Engineer: The target is DNA-directed RNA polymerase subunit epsilon from Lactococcus lactis subsp. cremoris: MIFKVFYQKDNTRSPRRETTDALYLDLDVATKEEGVILARELLAKNTAYHVEFIDSLSDESVEYEKETGVFEITSF

The starting antibody Fv, numbered sequentially along each chain, is: VH: QVQLVQSGAEVKKPGSSVKVSCKASGGTSSVAAYSWVRQAPGQGLEYLGYILMGGDFTNYNEKFKGRVTITADKSTSTAYMELSSLRSEDTAVYYCARKDFSLKKSAKSSNVWGQGTMVTVSS VL: DVVMTQSPLSLPVTLGQPASISCRSSQSLVYSKNNIRLNWFQQRPGQSPRRLIYKASNRDSGVPDRFSGSGSGTDFTLKISRVEAEDVGVYYCMQDLQGSYTFGQGTKLEIK

Folding the sequences together gives this model.
Amino acid sequence: MIFKVFYQKDNTRSPRRETTDALYLDLDVATKEEGVILARELLAKNTAYHVEFIDSLSDESVEYEKETGVFEITSF
Amino acid sequence: QVQLVQSGAEVKKPGSSVKVSCKASGGTSSVAAYSWVRQAPGQGLEYLGYILMGGDFTNYNEKFKGRVTITADKSTSTAYMELSSLRSEDTAVYYCARKDFSLKKSAKSSNVWGQGTMVTVSS
Amino acid sequence: DVVMTQSPLSLPVTLGQPASISCRSSQSLVYSKNNIRLNWFQQRPGQSPRRLIYKASNRDSGVPDRFSGSGSGTDFTLKISRVEAEDVGVYYCMQDLQGSYTFGQGTKLEIK
Repeated sequence: MIFKVFYQKDNTRSPRRETTDALYLDLDVATKEEGVILARELLAKNTAYHVEFIDSLSDESVEYEKETGVFEITSF
Repeated sequence: QVQLVQSGAEVKKPGSSVKVSCKASGGTSSVAAYSWVRQAPGQGLEYLGYILMGGDFTNYNEKFKGRVTITADKSTSTAYMELSSLRSEDTAVYYCARKDFSLKKSAKSSNVWGQGTMVTVSS
Repeated sequence: DVVMTQSPLSLPVTLGQPASISCRSSQSLVYSKNNIRLNWFQQRPGQSPRRLIYKASNRDSGVPDRFSGSGSGTDFTLKISRVEAEDVGVYYCMQDLQGSYTFGQGTKLEIK
């Protein structure tokens, strides 16, 4: 299941649209609820990011993200 | 090369409870799911539930909801399954299974099983 | 609950020959195009189960390439291209759609 994660870098006091970044995770989970929990834990282990929002992407949304040229699965 | 070692066999009376442990060892991630599955003698596999270690999320098979409690201790990498109000039908081998999660570039899905714990419920 | 039905329940196979095991679910296991919630497990005599296939067609780590999974929707197949002596055991399909996990009855594979 593909997840899009919206986050701030650790040095941000307040979330702002201009400083909000996105990354993509591919997680082997059956539900959105599991994936959101796991994404938060995995990012907390690997980054100092302040996670704002996590959304699961439909197949159509994944294709749209690929067409806009910024889609890349994050790994560390 | 995660290994799961379960607690030893138990003999229980009807109406009592049993708590089975499942300890992970080896180069383990701190982010994992632990599932519990049982197998009655000569029978197939039956799912009990799971816990996400690292989050407060559990899921139970509705058949066992109210009798099964699954917990985990992240500091010891150990999962537990407690089954209460035991009946003779609960006689089975109880397995734990662990699924690790990683953001490492070359990480593959993994699913490791414990050796099983025989629980005998005798009247 | 999603009912998982396997066939055959007993499968005698000549060593070196192919084997095929069918699994049918009472409802679709497709969560999304690339997320089919069907798994295959092997249990050798006296051993714990091990996962062979996840998401209908992906081999787990260390699983020989003679094992393959296929299917979508409600109909799934596990194939062994050339059965070896070590393949003796019971094979289970399992669905993990939305956290509601159920197994098929199992298929006992034996060398004939």

Analyst: All structures and binding outcomes here are computed, not measured.

Engineer: The first mutant has VH Gly54Ala and Phe101Tyr. The glycine grazes target Glu41; the phenylalanine contacts Val29, Leu38 and Leu42. Is the pair enhancing, neutral or detrimental for affinity?

Analyst: Enhancing, by prediction, so it becomes the parent. Alanine rests against Glu41, while tyrosine keeps the ring's contacts and hydrogen-bonds to the target's Asp28 backbone. Either could help. VH and VL both gain, as VL Arg51 also forms a salt bridge to Asp28.

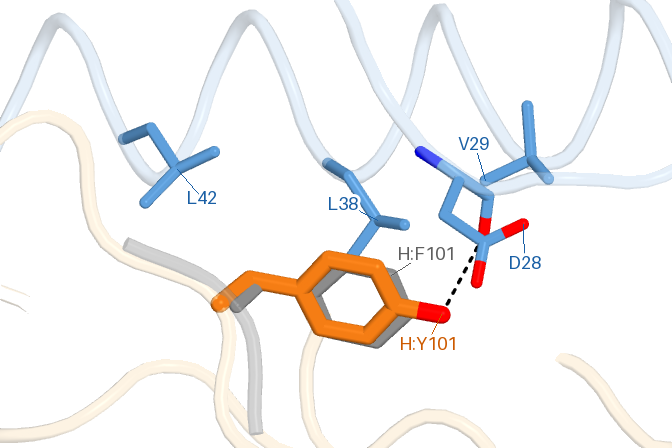
VH Phe101Tyr, old side chain gray and new orange, with target Asp28, Val29, Leu38 and Leu42 in blue. In every panel, a dashed line is a polar contact in that particular model; the discussion ignores those that don't recur across predictions.

Engineer: Rate VL Tyr31Gln with Gly99Tyr as positive, negative or null. The old tyrosine touches target Met1; the glycine has no steady contact.

Analyst: Positive for predicted affinity, and both carry forward. Glutamine still touches Met1, and the new tyrosine finds no partner. VL Arg37 adds packing against target Asp28 and Val29, so the benefit may be indirect.

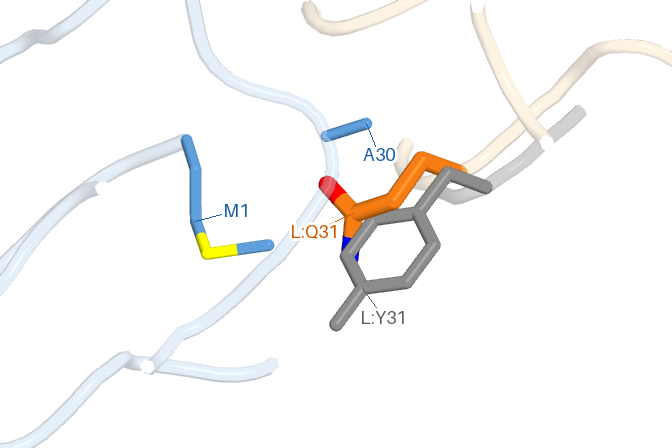
VL Tyr31Gln with target Met1 and Ala30.

Engineer: What do VH Val31Trp, Tyr50His, Tyr101Val and Lys105Phe do to binding? On the target, these positions respectively meet the Glu41–Lys45 stretch; Glu34; Asp28, Leu38 and Leu42; and Ser75 and Phe76.

Analyst: Predicted binding becomes much weaker. All four lose contacts, with valine reaching only Leu38, and VH Lys99 loses its Asp28 salt bridge. A looser hold on Asp28 probably contributes.

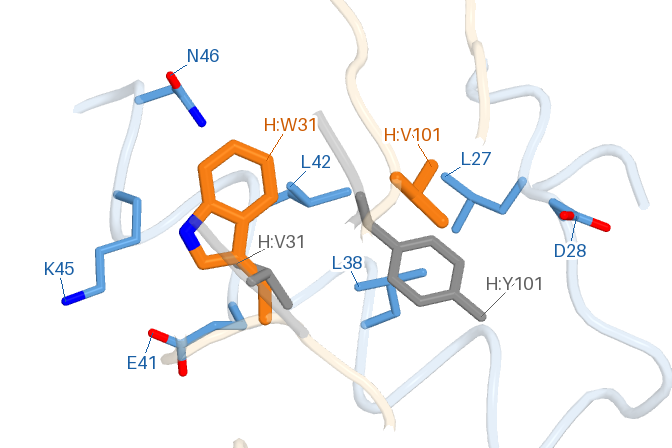
VH Tyr101Val and Val31Trp with target Asp28, Leu38, Glu41 and Leu42.

Engineer: Classify VH Ser30Thr, Val31Leu, Phe57Leu and Ser106Gly. Neither serine has a steady contact. The valine meets target Glu41, Leu42 and Lys45, and the phenylalanine Glu33, Glu34 and Ile37.

Analyst: Enhancing in the model, making this the parent. Threonine hydrogen-bonds to Glu41 and Lys45, and the leucines retain their predecessors' contacts except Glu34. Those bonds to the charged helix surface may help, though no substitution is isolated.

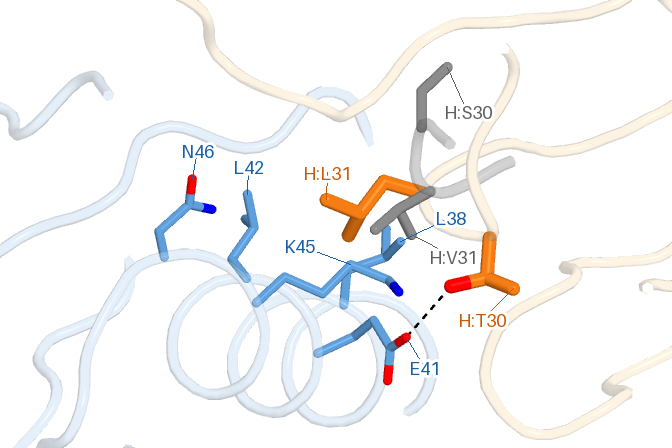
VH Val31Leu and Ser30Thr with target Glu41, Leu42 and Lys45.

Engineer: How do VH Lys99Leu and Lys105Thr rate? The first lysine pairs with target Asp28; the second lies against Ser75 and Phe76.

Analyst: Strongly negative, by prediction. Leucine loses the salt bridge, threonine keeps only Ser75, and hydrogen bonds to the Asp28 and Phe76 backbones disappear. Removing a charge partner from Asp28 is plausibly costly.

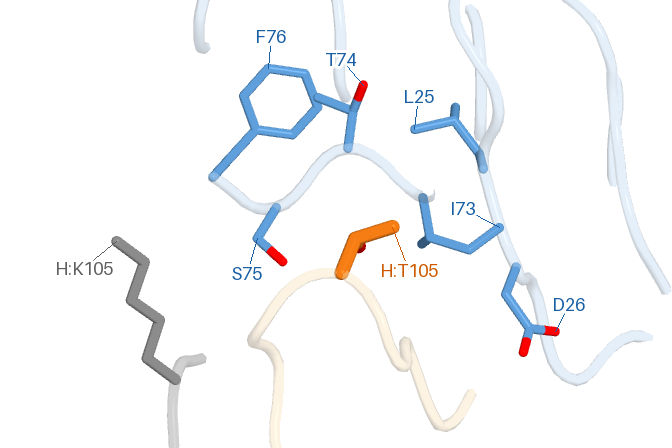
VH Lys105Thr with target Ser75 and Phe76, the old binder overlaid on the new pose.

Engineer: What follows from VH Ala54Lys and Lys104Leu with VL Ser32Asp and Arg37Tyr? The alanine touches target Glu41, the lysine grazes Ser75 and Phe76, and the serine grazes Asp59. The arginine pairs with Asp28 and contacts Val29 and Ala30.

Analyst: Binding is predicted to be far weaker. No reliable pose emerges, so new contacts cannot explain why.

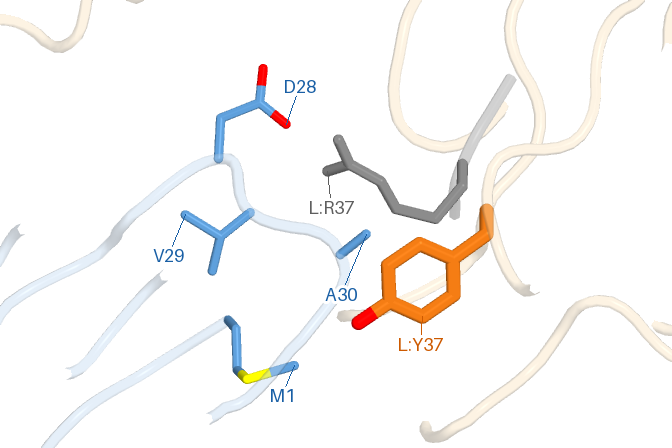
VL Arg37Tyr with target Asp28, Val29 and Ala30.

Engineer: Classify VH Leu103Phe with Lys104Ile. The leucine contacts target Leu27 and Leu42 and shares a backbone hydrogen bond with Phe76, which the lysine only brushes.

Analyst: Detrimental to predicted affinity. Both new residues engage Phe76, but VH Lys105 loses Ser75 and Phe76. That loss may outweigh the gains.

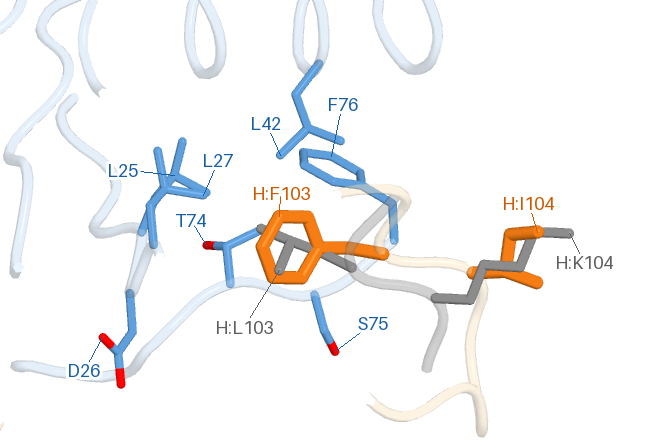
VH Leu103Phe and Lys104Ile with target Leu27, Leu42 and Phe76.

Engineer: Rate the same VH Leu103Phe with Asn111Tyr, where the asparagine has no steady contact.

Analyst: Strongly negative in the model. Phenylalanine keeps leucine's contacts and the new tyrosine adds none. VH Tyr101 loses target Asp28 and VH Lys105 loses Ser75, suggesting that added bulk disturbs their loop, CDR-H3.

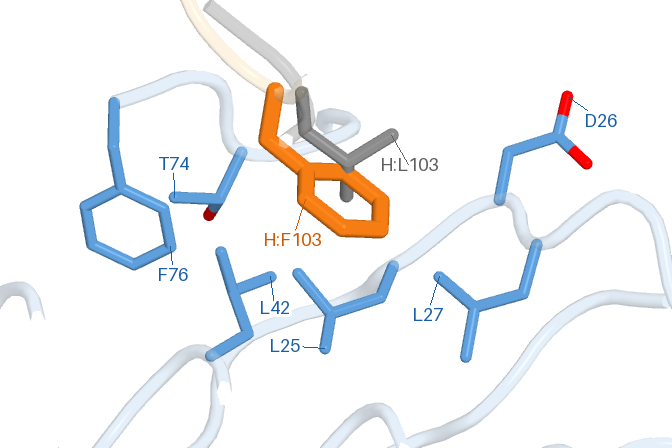
VH Leu103Phe with target Leu27, Leu42 and Phe76.

Engineer: What happens with VH Leu52Tyr and Leu57His plus VL Ser32Asn and Asp96Val? The leucines cover target Glu33, Glu34, Ile37 and Leu38. The serine brushes Asp59, and the aspartate Ala30.

Analyst: Modelled binding becomes much weaker. Tyrosine meets Val29 and Glu34, histidine only Glu33, and VH Thr30 loses both hydrogen bonds. Polar rings may suit the hydrophobic Ile37 and Leu38 patch poorly.

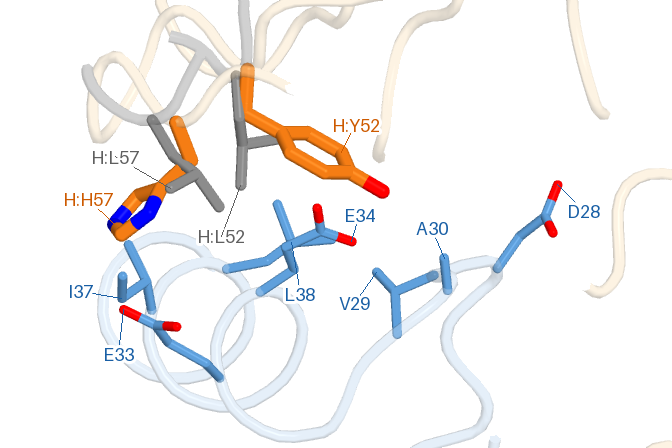
VH Leu52Tyr and Leu57His with target Glu33, Glu34, Ile37 and Leu38.

Engineer: Classify VH Ser102Ile with Lys104Arg. The serine skims target Leu42 and Phe76; the lysine skims Ser75 and Phe76.

Analyst: Detrimental, as computed. Arginine settles against Phe76, but isoleucine finds no partner. VH Tyr101 loses target Asp28 and VH Thr30 loses its Lys45 bond, apparently a poor exchange.

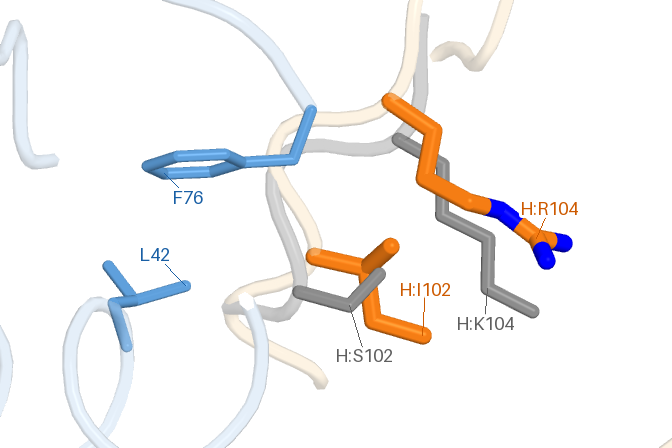
VH Lys104Arg and Ser102Ile with target Leu42 and Phe76.

Engineer: Rate VH Thr30Arg, Tyr101Glu and Ser102Leu with VL Arg37Ser. The threonine bonds to target Glu41 and Lys45, the tyrosine and arginine hold the Asp28 loop, and the serine makes only glancing contacts.

Analyst: Strongly negative, by prediction, and the pose changes. The new arginine pairs with target Glu34, glutamate meets Ile37, and VL Ser37 has no steady contact. Adding an acid and removing a base beside Asp28 probably disfavors the original pose.

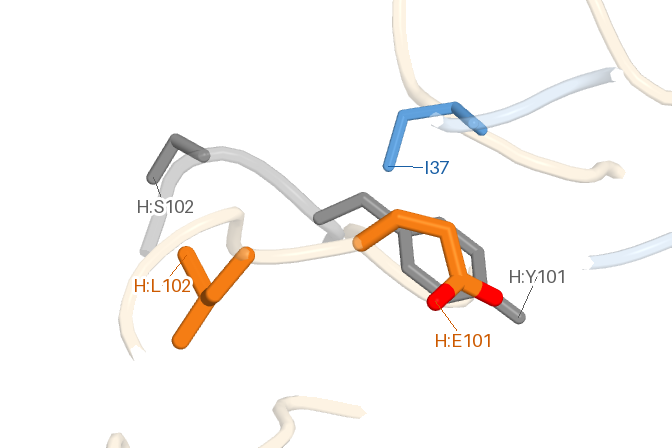
VH Tyr101Glu and Ser102Leu with target Ile37, the old binder overlaid on the new pose.

Engineer: How does binding respond to VH Leu31Ile, Met53Leu, Ser102Val and Leu103Phe? The first leucine contacts target Glu41, Leu42 and Lys45, and the second Leu27, Leu42 and Phe76. The other two touch little or nothing.

Analyst: It is expected to weaken. Isoleucine misses Glu41, phenylalanine lacks the Phe76 backbone bond, and VH Tyr101 loses target Asp28 and Val29. Shape seems to matter beyond hydrophobicity.

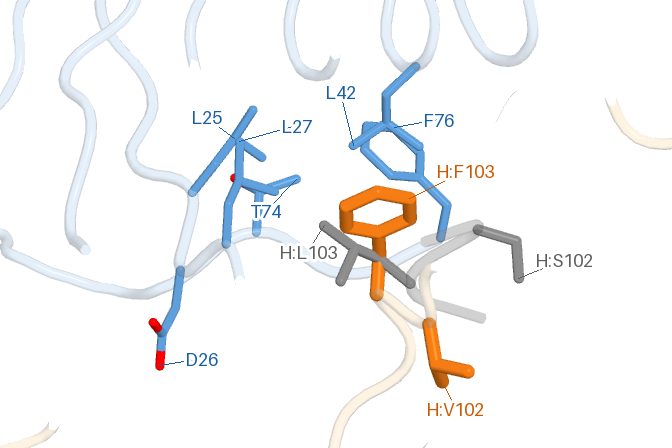
VH Leu103Phe and Ser102Val with target Leu27, Leu42 and Phe76.

Engineer: Classify VL Asn35Gly with Arg37Ile. The asparagine touches target Met1 and bonds to the Val29 backbone; the arginine spans Asp28 to Ala30.

Analyst: Highly detrimental in the model. Neither replacement keeps a steady contact, and VH Thr30 loses its bonds. This target loop likely needs hydrogen-bond donors and positive charge, which neither new side chain supplies.

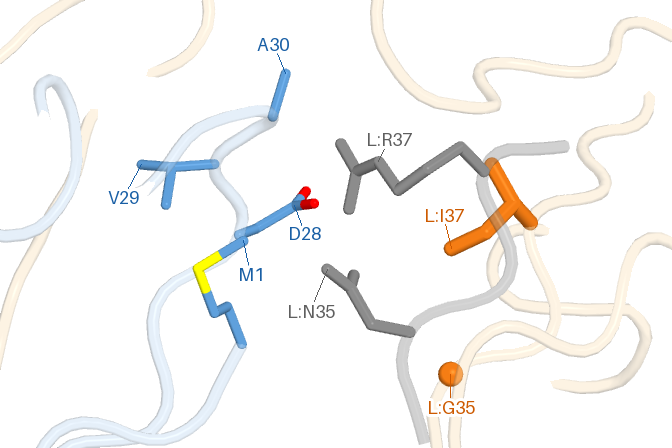
VL Arg37Ile and Asn35Gly with target Met1, Asp28, Val29 and Ala30.

Engineer: Rate VH Gly55Met with Lys105Leu. The glycine grazes target Ile37; the lysine contacts Ser75 and Phe76.

Analyst: Strongly negative for predicted affinity. Methionine meets Ile37 and Glu41, and leucine reaches Leu25, Leu42, Thr74 and Phe76. However, VH Thr30 loses its Glu41 bond and VH Leu52 loses Glu34 and Ile37, so new packing may displace better interactions.

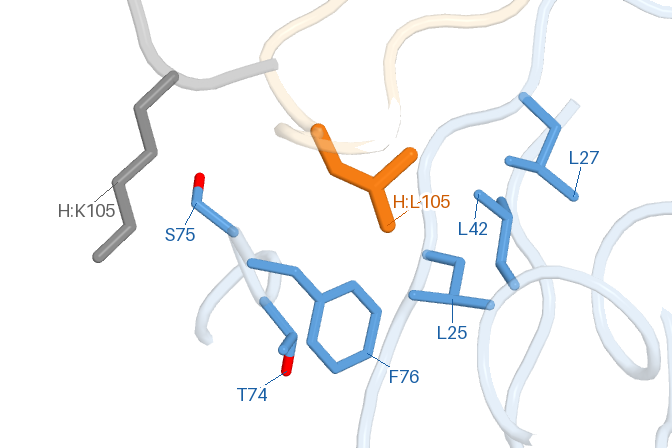
VH Lys105Leu with target Leu25, Leu42, Thr74 and Phe76, the old binder overlaid on the new pose.

Engineer: What do VH Leu31Val and VL Gln31Arg do? The leucine meets target Glu41, Leu42 and Lys45; the glutamine meets Met1.

Analyst: Predicted binding weakens. Valine keeps the same partners, but arginine only brushes Met1, Val29 and Ala30. VH Thr30 loses its Glu41 bond and VH Tyr101 its packing against Asp28 and Val29, so the cost may be partly indirect.

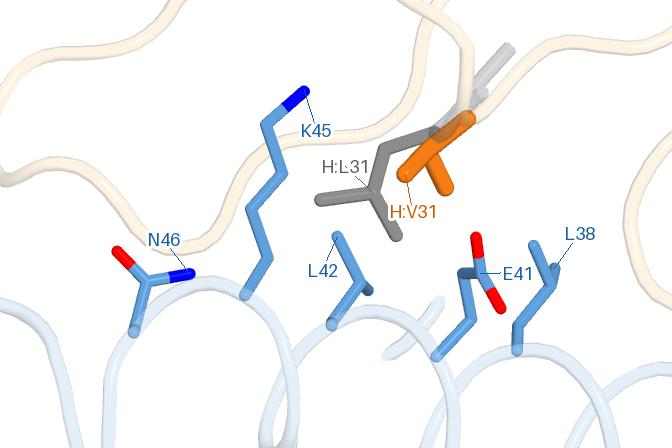
VH Leu31Val with target Glu41, Leu42 and Lys45.

Engineer: Classify VH Ala54Asp with VL Tyr54Arg. The alanine contacts target Glu41; the framework tyrosine grazes Asp28.

Analyst: Detrimental, by prediction. Arginine still only grazes Asp28, aspartate loses Glu41, and VH Thr30 and Tyr101 lose their hydrogen bonds. Repulsion between aspartate and Glu41 is a plausible cause.

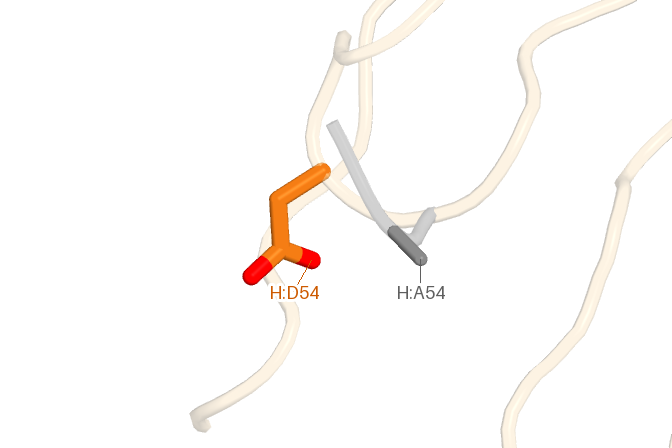
VH Ala54Asp, the old binder overlaid on the new pose, with no target residue near enough to draw.

Engineer: Rate VH Thr30Asp, Leu31Tyr and Tyr101Phe with VL Leu97Ile. The first two positions hold the target helix around Glu41, the tyrosine bonds to Asp28, and the VL leucine brushes Ala30.

Analyst: Strongly negative, as modelled. Aspartate and the new tyrosine still engage the helix, but phenylalanine touches only Leu38 and Leu42. Lacking a hydroxyl, it cannot make the Asp28 bond, which may explain part of the drop.

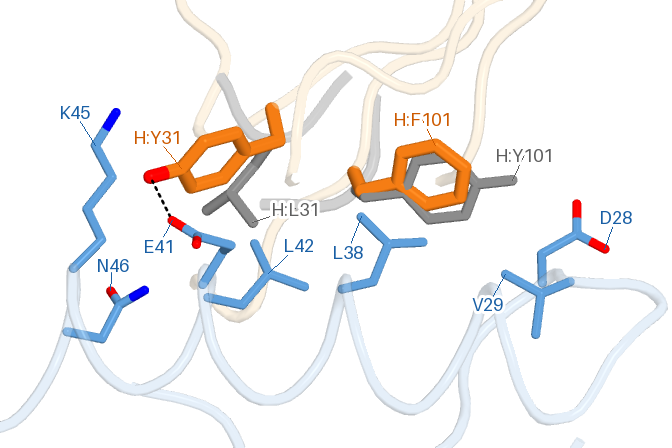
VH Leu31Tyr and Tyr101Phe with target Asp28, Leu38, Glu41 and Leu42.

Engineer: Which design is best overall?

Analyst: The fourth mutant, predicted to bind far better than the start. It carries VH Ser30Thr, Val31Leu, Gly54Ala, Phe57Leu, Phe101Tyr and Ser106Gly, plus VL Tyr31Gln and Gly99Tyr: VH: QVQLVQSGAEVKKPGSSVKVSCKASGGTSTLAAYSWVRQAPGQGLEYLGYILMAGDLTNYNEKFKGRVTITADKSTSTAYMELSSLRSEDTAVYYCARKDYSLKKGAKSSNVWGQGTMVTVSS VL: DVVMTQSPLSLPVTLGQPASISCRSSQSLVQSKNNIRLNWFQQRPGQSPRRLIYKASNRDSGVPDRFSGSGSGTDFTLKISRVEAEDVGVYYCMQDLQYSYTFGQGTKLEIK

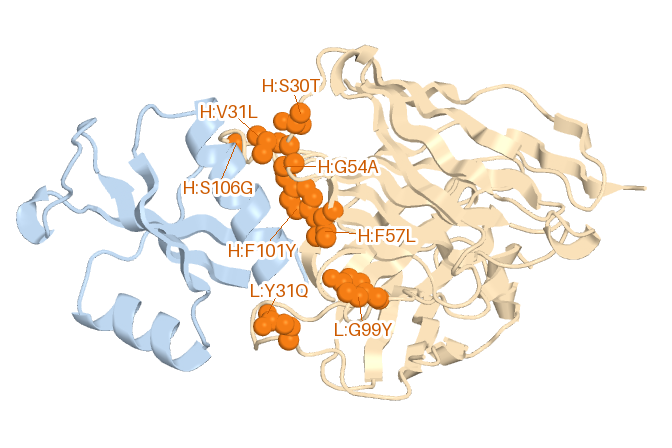
The final complex, target pale blue and binder pale orange, with changed side chains as orange spheres.

Engineer: What does this target want from a binder?

Analyst: The predictions favor surrounding target Asp28 with positive charge from VH Lys99, VL Arg37 and VL Arg51, while VH Tyr101 and VL Asn35 hydrogen-bond to that loop's backbone. Along the target helix, they favor hydroxyls at VH Thr30 and Tyr50, a small alanine at VH 54, and leucines at VH 31, 52 and 57. VH Leu103 covers target Leu27 and Leu42 and, with VH Lys105, holds the target's C-terminus.

Because substitutions come in groups, individual roles remain inferences. Still, the predictions argue against removing Asp28's partners, placing acids beside Asp28 or Glu41, replacing VH Lys105, or enlarging VH 102 and 103. Extra hydrophobic packing is disfavored when it comes at the expense of the existing hydrogen bonds.